Designing a minibinder against RNA helicase RhlE

The target is the ATP-dependent RNA helicase RhlE from Pseudomonadota, possibly a single domain of it.

Target sequence: MNFAKLGLIEPLLRTLQQLDYTTPTPVQAKAIPAVLAGRDLMAAAQTGTGKTAGFALPVLQRLALEGEKVASNSIRALVLVPTRELAEQVHNNVREYAEHLPLSTYAVYGGVSINPQMMRLRRGVDLLVATPGRLLDLFRQNAVKFNQVQTLVLDEADRMLDLGFAEEPAIGVRRAAPQAPDAVVFCHVL

Starting minibinder: MSKREIMLQILLDTFLILIEIYQQNKGNEEIKKKIYQLFKIITSKFPNEEVYEFVLKELKKVI

Computed backbone of the complex, before any changes:
């Protein structure tokens, strides 16, 4: 199994070669064809299993192939993440993958000034990584519109949807807890 | 804010974002399913009349 057999276009394959990615992980091999085909995906993946590449590569490819120009204050793909640190990490990976694509990417999150984020969004962004609170602030200030969104990714959806209430047993039984899988949900927005 | 309050805020912000995406991209059933899923999670984990009335009012934008 190699990345070319999963249906990725040459600009992405070039980047993967430059990053020394030779063999897709099981998560990537499942997710890439599904997202390329426009299917909704729910995948469980743990840290270090290449989950970002699993959704980012096919999403970037779909954005590149559709050819739609993003309008002012608009986005074409949205990746929602629960924390600033994850937003920075995911965006850094997305930016690397998009090196040879004519696409813009950006990240927004709280804890920093909103004004530079509002200014950047004026030109439109093909793929935006965002934390929910800052994104809502930007929406309420009319800095971002969702009418061009064709792909929605909820990264770490289990953390966003079923947050932190899964505790270790409160009764004094100590076990090595299995690492909880991350869930990735993709939506297609017409 | 407490851990519980932070959690509620993340859920509410995500809920509101998904509603706006749905409204601007009408008819997407997968987004609608996630909105309902969030409504159930919020009302189950935070059983408060004020929270319930707020999310119900917002949910009506999707129906």
């Amino acid at each position: 199994m190699n990345f070319a057999k999963l249906g990725l276009i040459e600009p992405l394959l070039r980047t993967l070669q430059q990053l020394d990615y030779t063999t897709p992980t099981p998560v990537q091999a499942k997710a890439i064809p599904a997202v390329l085909a426009g299917r909704d995906l729910m995948a469980a993946a743990q840290t270090g299993t290449g989950k970002t590449a699993g959704f980012a590569l096919p999403v970037l490819q779909r954005l590149a192939l559709e050819g739609e120009k993003v309008a002012s204050n608009s986005i074409r793909a949205l990746v929602l993440v629960p924390t600033r640190e994850l937003a920075e990490q995911v965006h850094n990976n997305v930016r690397e993958y998009a090196e040879h694509l004519p696409l813009s990417t950006y990240a927004v999150y709280g804890g920093v000034s909103i004004n530079p984020q509002m200014m950047r969004l004026r030109r439109g962004v093909d793929l935006l990584v965002a934390t929910p609170g800052r994104l809502l602030d930007l929406f309420r200030q009319n800095a971002v519109k969702f009418n061009q969104v064709q792909t929605l990714v909820l990264d770490e959806a289990d953390r966003m949807l079923d947050l932190g209430f899964a505790e270790e047993p409160a009764i004094g039984v100590r076990r090595a807890a299995p690492q909880a899988p991350d869930a990735v949900v993709f939506c297609h927005v017409l | 804010m407490s851990k519980r309050e932070i959690m509620l805020q993340i859920l509410l912000d995500t809920f509101l974002i998904l509603i706006e995406i749905y409204q601007q991209n009408k008819g997407n059933e997968e987004i609608k399913k996630k909105i309902y899923q969030l409504f159930k999670i919020i009302t189950s984990k935070f059983p408060n009349e004020e929270v319930y009335e707020f999310v119900l009012k917002e949910l009506k934008k999707v129906i």

All structures and outcomes here are computed predictions, and none is a measurement.

1. How does the binder swap N28K affect binding relative to the parent, meaning the best design so far (here, the start)? Result: The predicted impact is negligible. In the binder's loop, N28 touches target V189 and hydrogen-bonds to the backbone of H188. Lysine makes the same kinds of contact with target L190 instead, apparently an even trade. The parent stays.

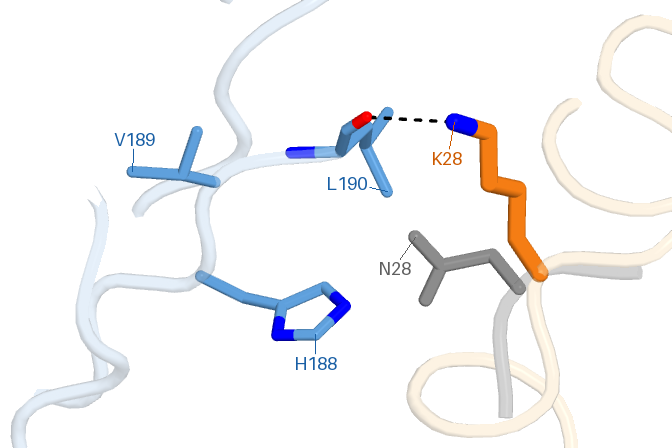
N28K near target H188, V189 and L190, with the old side chain gray, the new one orange and target residues blue. Throughout, dashed lines are the polar contacts of just the one model drawn; the text counts only contacts that most of the models share.

2. Is a mutant with I10L, N28K, E30S and Q37Y at least as good as the parent? Result: Yes, it is predicted to surpass it, and becomes the new parent. In binder helix 1, L10 settles against target P82, P132 and M160, where isoleucine only grazed the prolines. In helix 2, S30 removes a negative charge near target D40 and hydrogen-bonds to D40 and H188, while the loop's K28 forms a salt bridge with D40. Y37 covers target L161 and L163; glutamine merely brushed L161. Better packing and charge matching probably help, but no single swap can take the credit.

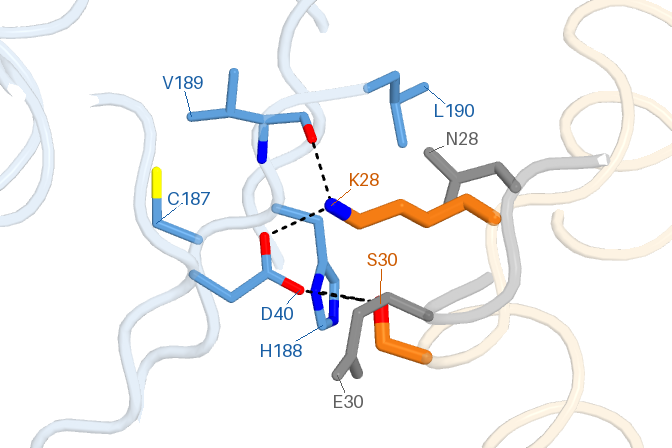
N28K and E30S beside target D40, H188, V189 and L190.

3. Can K28Y be made without losing binding? Result: Yes, binding is predicted to hold steady. Tyrosine gives up the salt bridge to target D40 and the hydrogen bond to the V189 backbone, and lies against H188 and L190. Either those bonds contribute little or the ring makes up for them. The parent keeps K28.

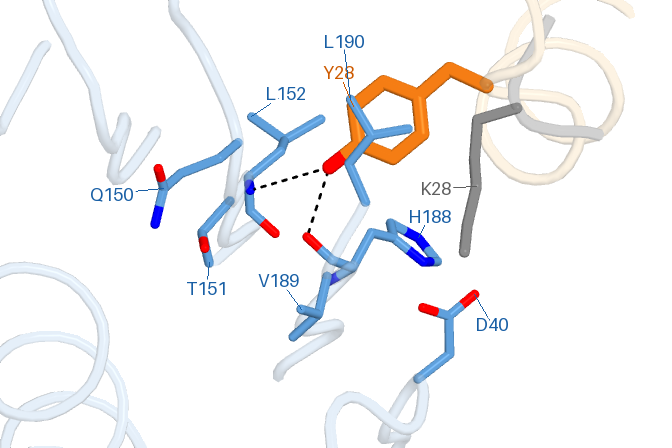
K28Y with target D40, H188, V189 and L190.

4. Is the combination of I17V, L18I, I21K and S30V favourable or unfavourable for binding? Result: Strongly unfavourable in the prediction, and the mutant is dropped. It has no reliable placement on the target, so only the old contacts offer clues. Binder I17 and I21 sit among hydrophobic target residues, including F146, while L18 makes little contact. A lysine at 21 would bring charge into that patch, and V30 cannot make serine's side-chain hydrogen bonds. The cause is not isolated.

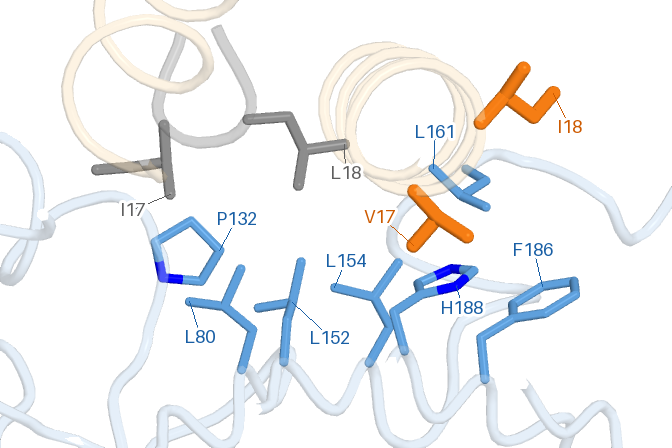
I17V and L18I, laid onto the parent's pose, near target L80, P132, L152 and L154.

5. What do I17V, Q24N, K34D and E49K do to recognition of the target? Result: Predicted recognition is essentially the same, so the parent stays. V17 loses target F146 but keeps L80, L135 and L136 and adds P132. N24 still touches F146, without glutamine's hydrogen bonds to the backbone of F146 and N147. D34 gives up most of lysine's contacts, and position 49, in helix 3, has no lasting contact either way. The lost bonds appear dispensable in this combination.

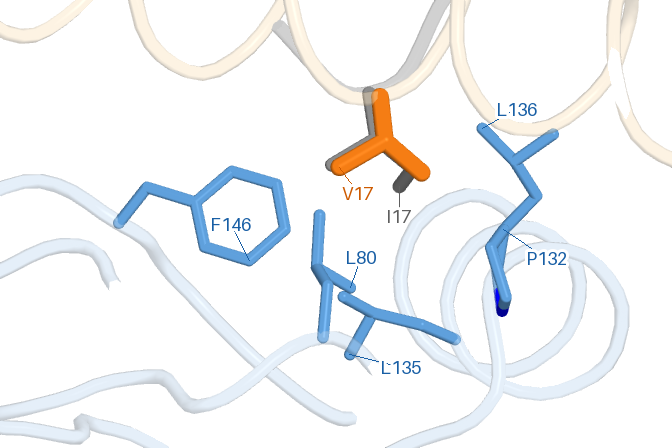
I17V among target L80, P132, L135, L136 and F146.

6. Is the L38A mutant a stronger binder? Result: No, it is predicted to be much weaker and is not kept. L38, in binder helix 2, rests on target L161, whereas alanine holds no lasting contact. The binder shifts, and its K28 loses the bonds to target D40 and V189. Leucine's bulk probably helps seat the whole binder.

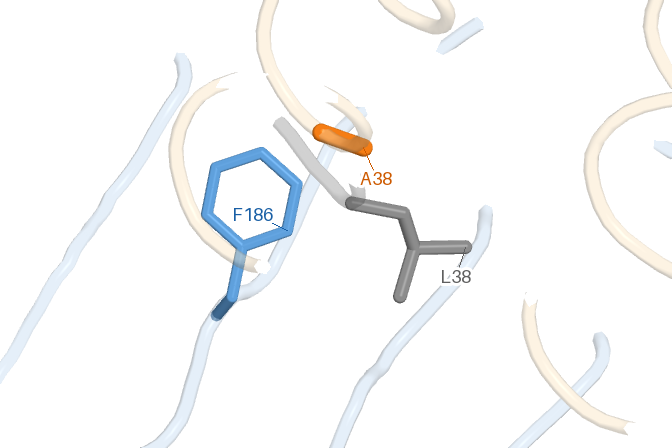
L38A near target F186, with the old binder laid onto the new pose.

7. How would you describe the impact of D13K, I21F, Q24M and K34I on binding? Result: Most likely very negative, so the parent stands. K13 still touches target P132 and G133, but with the opposite charge. The larger F21 adds target V149, while nearby binder I17 loses L80 and F146. M24 drops glutamine's backbone hydrogen bonds, and I34 retains only target L154. Crowding at 21 may contribute, though the swaps cannot be separated.

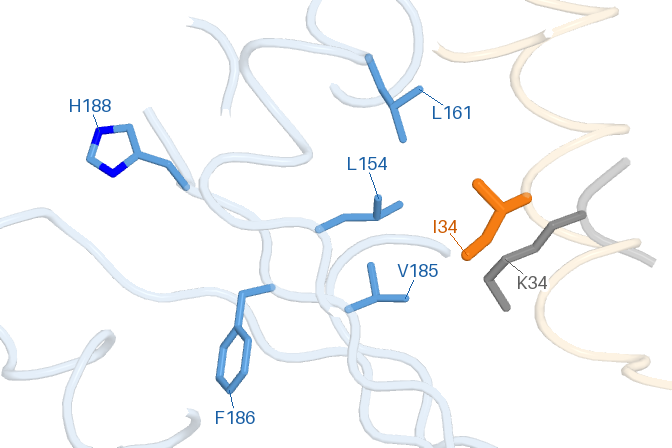
K34I with target L154, L161, F186 and H188.

8. Does a mutant with L10M, D13S, L16Q and Y37T at least match the parent? Result: No, it is predicted to fall far short and is set aside. M10 keeps leucine's partners, but S13 loses target G133, Q16 puts a polar group against target L136, and T37 no longer reaches L161 or L163. The binder also shifts. Poorer hydrophobic coverage on both helices is a plausible cause.

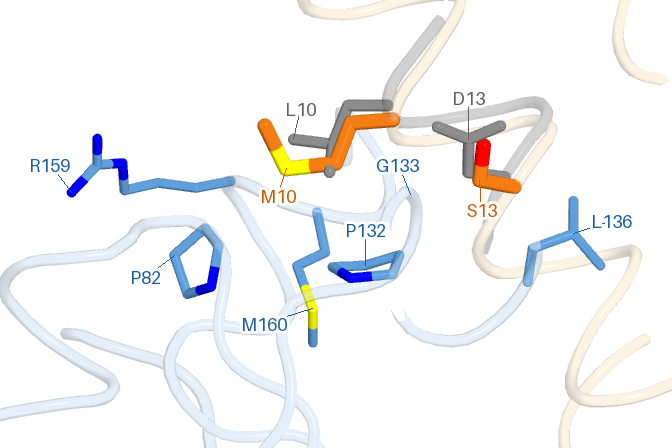
L10M and D13S near target P82, P132, G133 and M160.

9. Can you order K34E without worrying about losing binding? Result: Yes, predicted binding holds steady. Glutamate in helix 2 lets go of target L154 and L161 but keeps F186 and the hydrogen bond to H188. This position seems not to need a positive charge. With no gain, the parent retains K34.

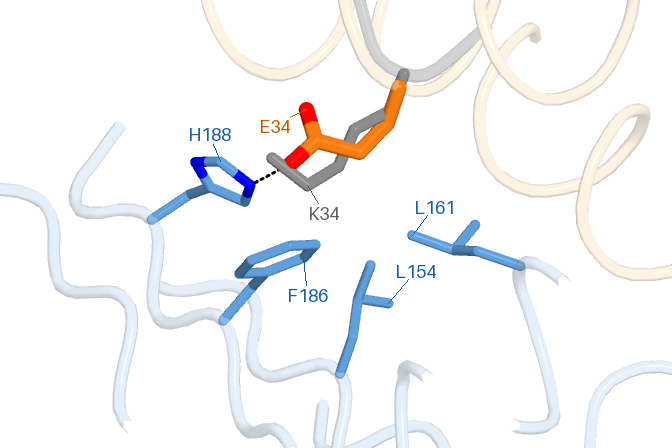
K34E beside target L154, L161, F186 and H188.

10. Is I21K alone favourable or unfavourable for binding? Result: It is predicted to be highly unfavourable and is discarded. Binder I21 nestles against target F146 and L152, and with lysine no dependable bound arrangement emerges. Burying a charge between nonpolar side chains is the likely cost. This swap could by itself account for the outcome of mutant 4.

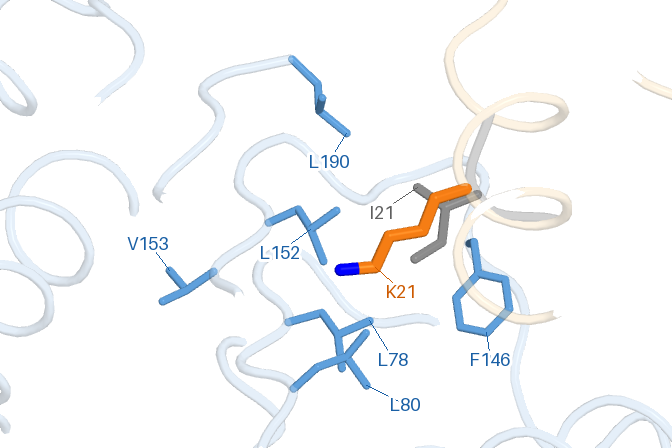
I21K, laid onto the parent's pose, near target L78, L80, F146 and L152.

11. How does Q24Y change the way the binder recognises the target? Result: Recognition is predicted to improve, and this mutant becomes the parent. At the end of helix 1, tyrosine lies against target F146 and N147. Glutamine's hydrogen bonds to their backbone disappear, as does one from binder N25 to F146. A broad aromatic face seems worth more here than those bonds, which compete with water.

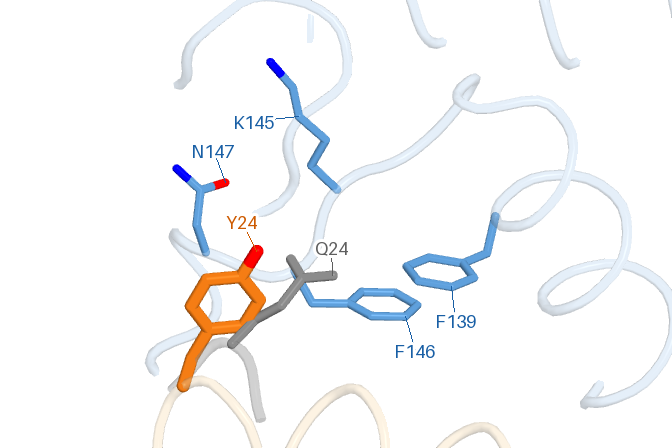
Q24Y with target F139, K145, F146 and N147.

12. Does combining L10Y, L16E, N25G and L38F give a stronger binder? Result: No, the prediction is a weaker one, and the parent stays. Y10 trades target M160 for A157, G25 loses L190, and F38 moves from L161 to L154 as the binder shifts. E16 keeps target L136 and gains a salt bridge with R140, which apparently cannot offset the rearranged packing.

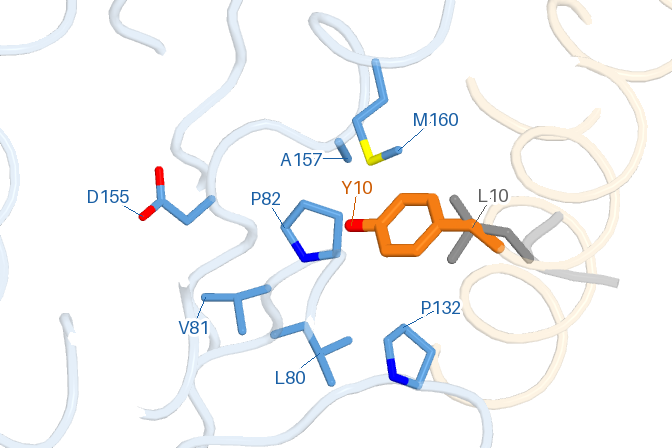
L10Y among target P82, P132, A157 and M160.

13. What is the impact of I17M on binding? Result: Very negative, according to the prediction, so I17 stays. This helix 1 isoleucine fits against target L135, L136 and F146, while the methionine mutant cannot be placed with confidence. Since valine is tolerated in mutant 5, the site may want a compact, branched side chain rather than just any hydrophobic one.

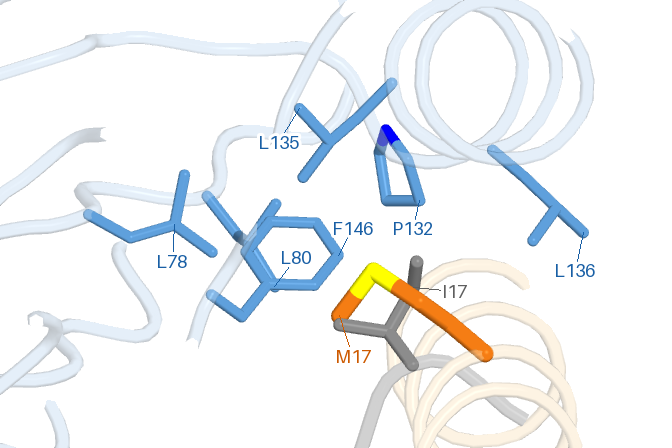
I17M near target L80, L135, L136 and F146.

14. Does a mutant with L16M, I21D, I31L and K34E equal or beat the parent? Result: No, it is predicted to fall well below it and is dropped. No trustworthy complex emerges. In the parent, binder L16 touches target L136, and I31 touches H188 and L190. K34E alone was neutral earlier. I21D is the leading suspect, since it again brings charge to target F146 and L152, but it is not tested alone.

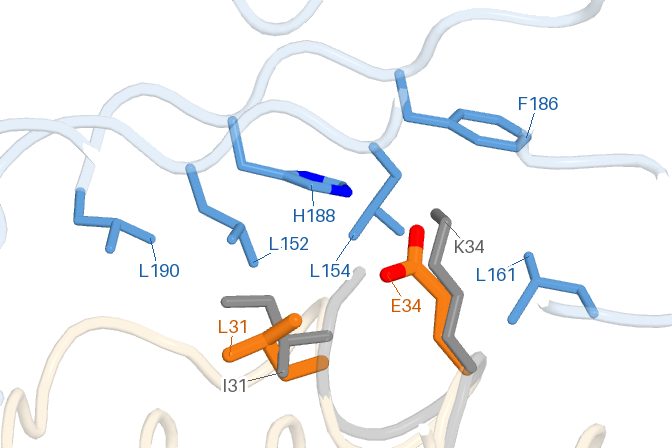
K34E and I31L, laid onto the parent's pose, near target L154, F186, H188 and L190.

15. Can D13S, I21M, S30T and Y37W be made together without losing binding? Result: No, binding likely drops sharply, so the parent is unchanged. S13 exchanges target G133 for L136, and M21 leaves F146 and L152 for V149. T30 loses the hydrogen bonds to target D40 and H188, while W37 moves from L161, L163 and A166 to F165. The binder shifts, suggesting that similar chemistry cannot stand in for the original shapes.

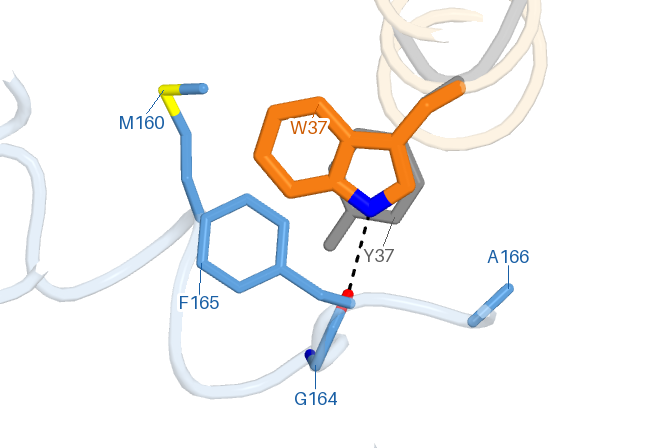
Y37W near target M160, F165 and A166, with the old binder laid onto the new pose.

16. Is I41D favourable or unfavourable for binding? Result: Markedly unfavourable, as modelled, and it is not carried forward. I41, in binder helix 2, leans on target D162. Aspartate makes no lasting contact, plausibly because the two negative charges repel. Farther away, binder K28 and S30 both lose their bonds to target D40.

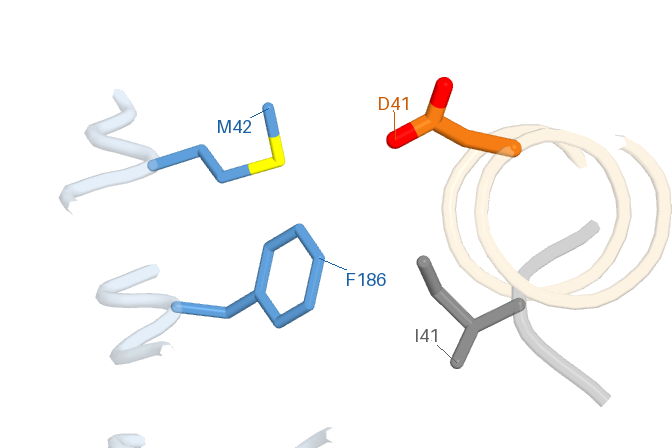
I41D with target M42 and F186, the old binder laid onto the new pose.

17. How do L16Y, Y24S, K28T and S30N affect recognition of the target? Result: Predicted recognition suffers greatly, and the parent stays. Y16 still touches target L136, and N30 bonds to D40 but not H188. T28 loses the D40 salt bridge and only skims the target, while S24 keeps F146 but loses N147. Removing the tyrosine that helped in mutant 11 probably contributes, though the other swaps may too.

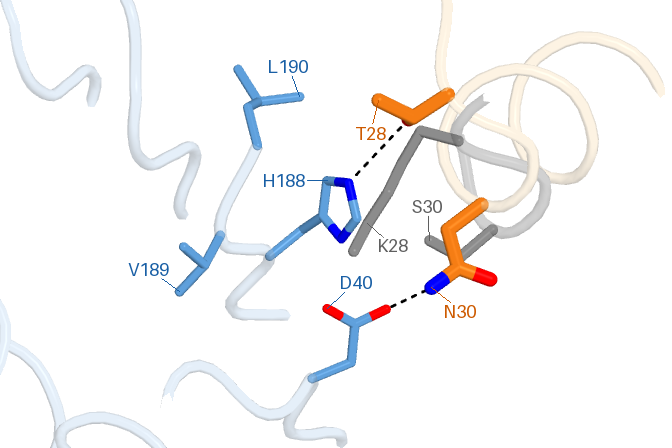
K28T and S30N beside target D40, H188, V189 and L190.

The best design overall is mutant 11, which carries I10L, Q24Y, N28K, E30S and Q37Y. It is predicted to bind far better than the start, with a confidently modelled interface.

Final minibinder: MSKREIMLQLLLDTFLILIEIYQYNKGKESIKKKIYYLFKIITSKFPNEEVYEFVLKELKKVI

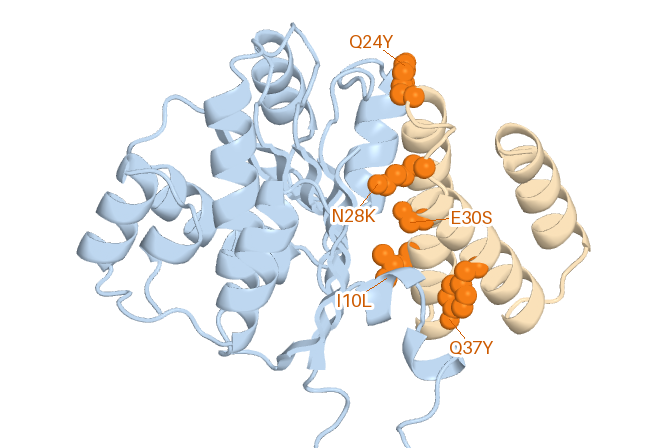
The whole final complex, with the target pale blue, the binder pale orange and the side chains that differ from the start as orange spheres.

The predictions favour a binder that covers this target's hydrophobic surface with closely fitted side chains. On helix 1, they favour a compact, branched residue at 17 against target L135, L136 and F146, isoleucine at 21 against F146 and L152, and tyrosine at 24 over F146 and N147. On helix 2, they favour leucine at 38 against target L161 and isoleucine at 41 beside D162.

Binder L10 near target M160, Y37 over L161 and L163, and a small polar S30 beside D40 also appear well suited, although their support comes only from combined swaps. Positions 28 and 34 are more forgiving, accepting tyrosine and glutamate respectively.

The predictions argue against charge at 21, methionine at 17, trimming 38 to alanine, and an acidic residue at 41 facing target D162. They favour preserving the hydrophobic fit over trading it for an extra hydrogen bond or salt bridge.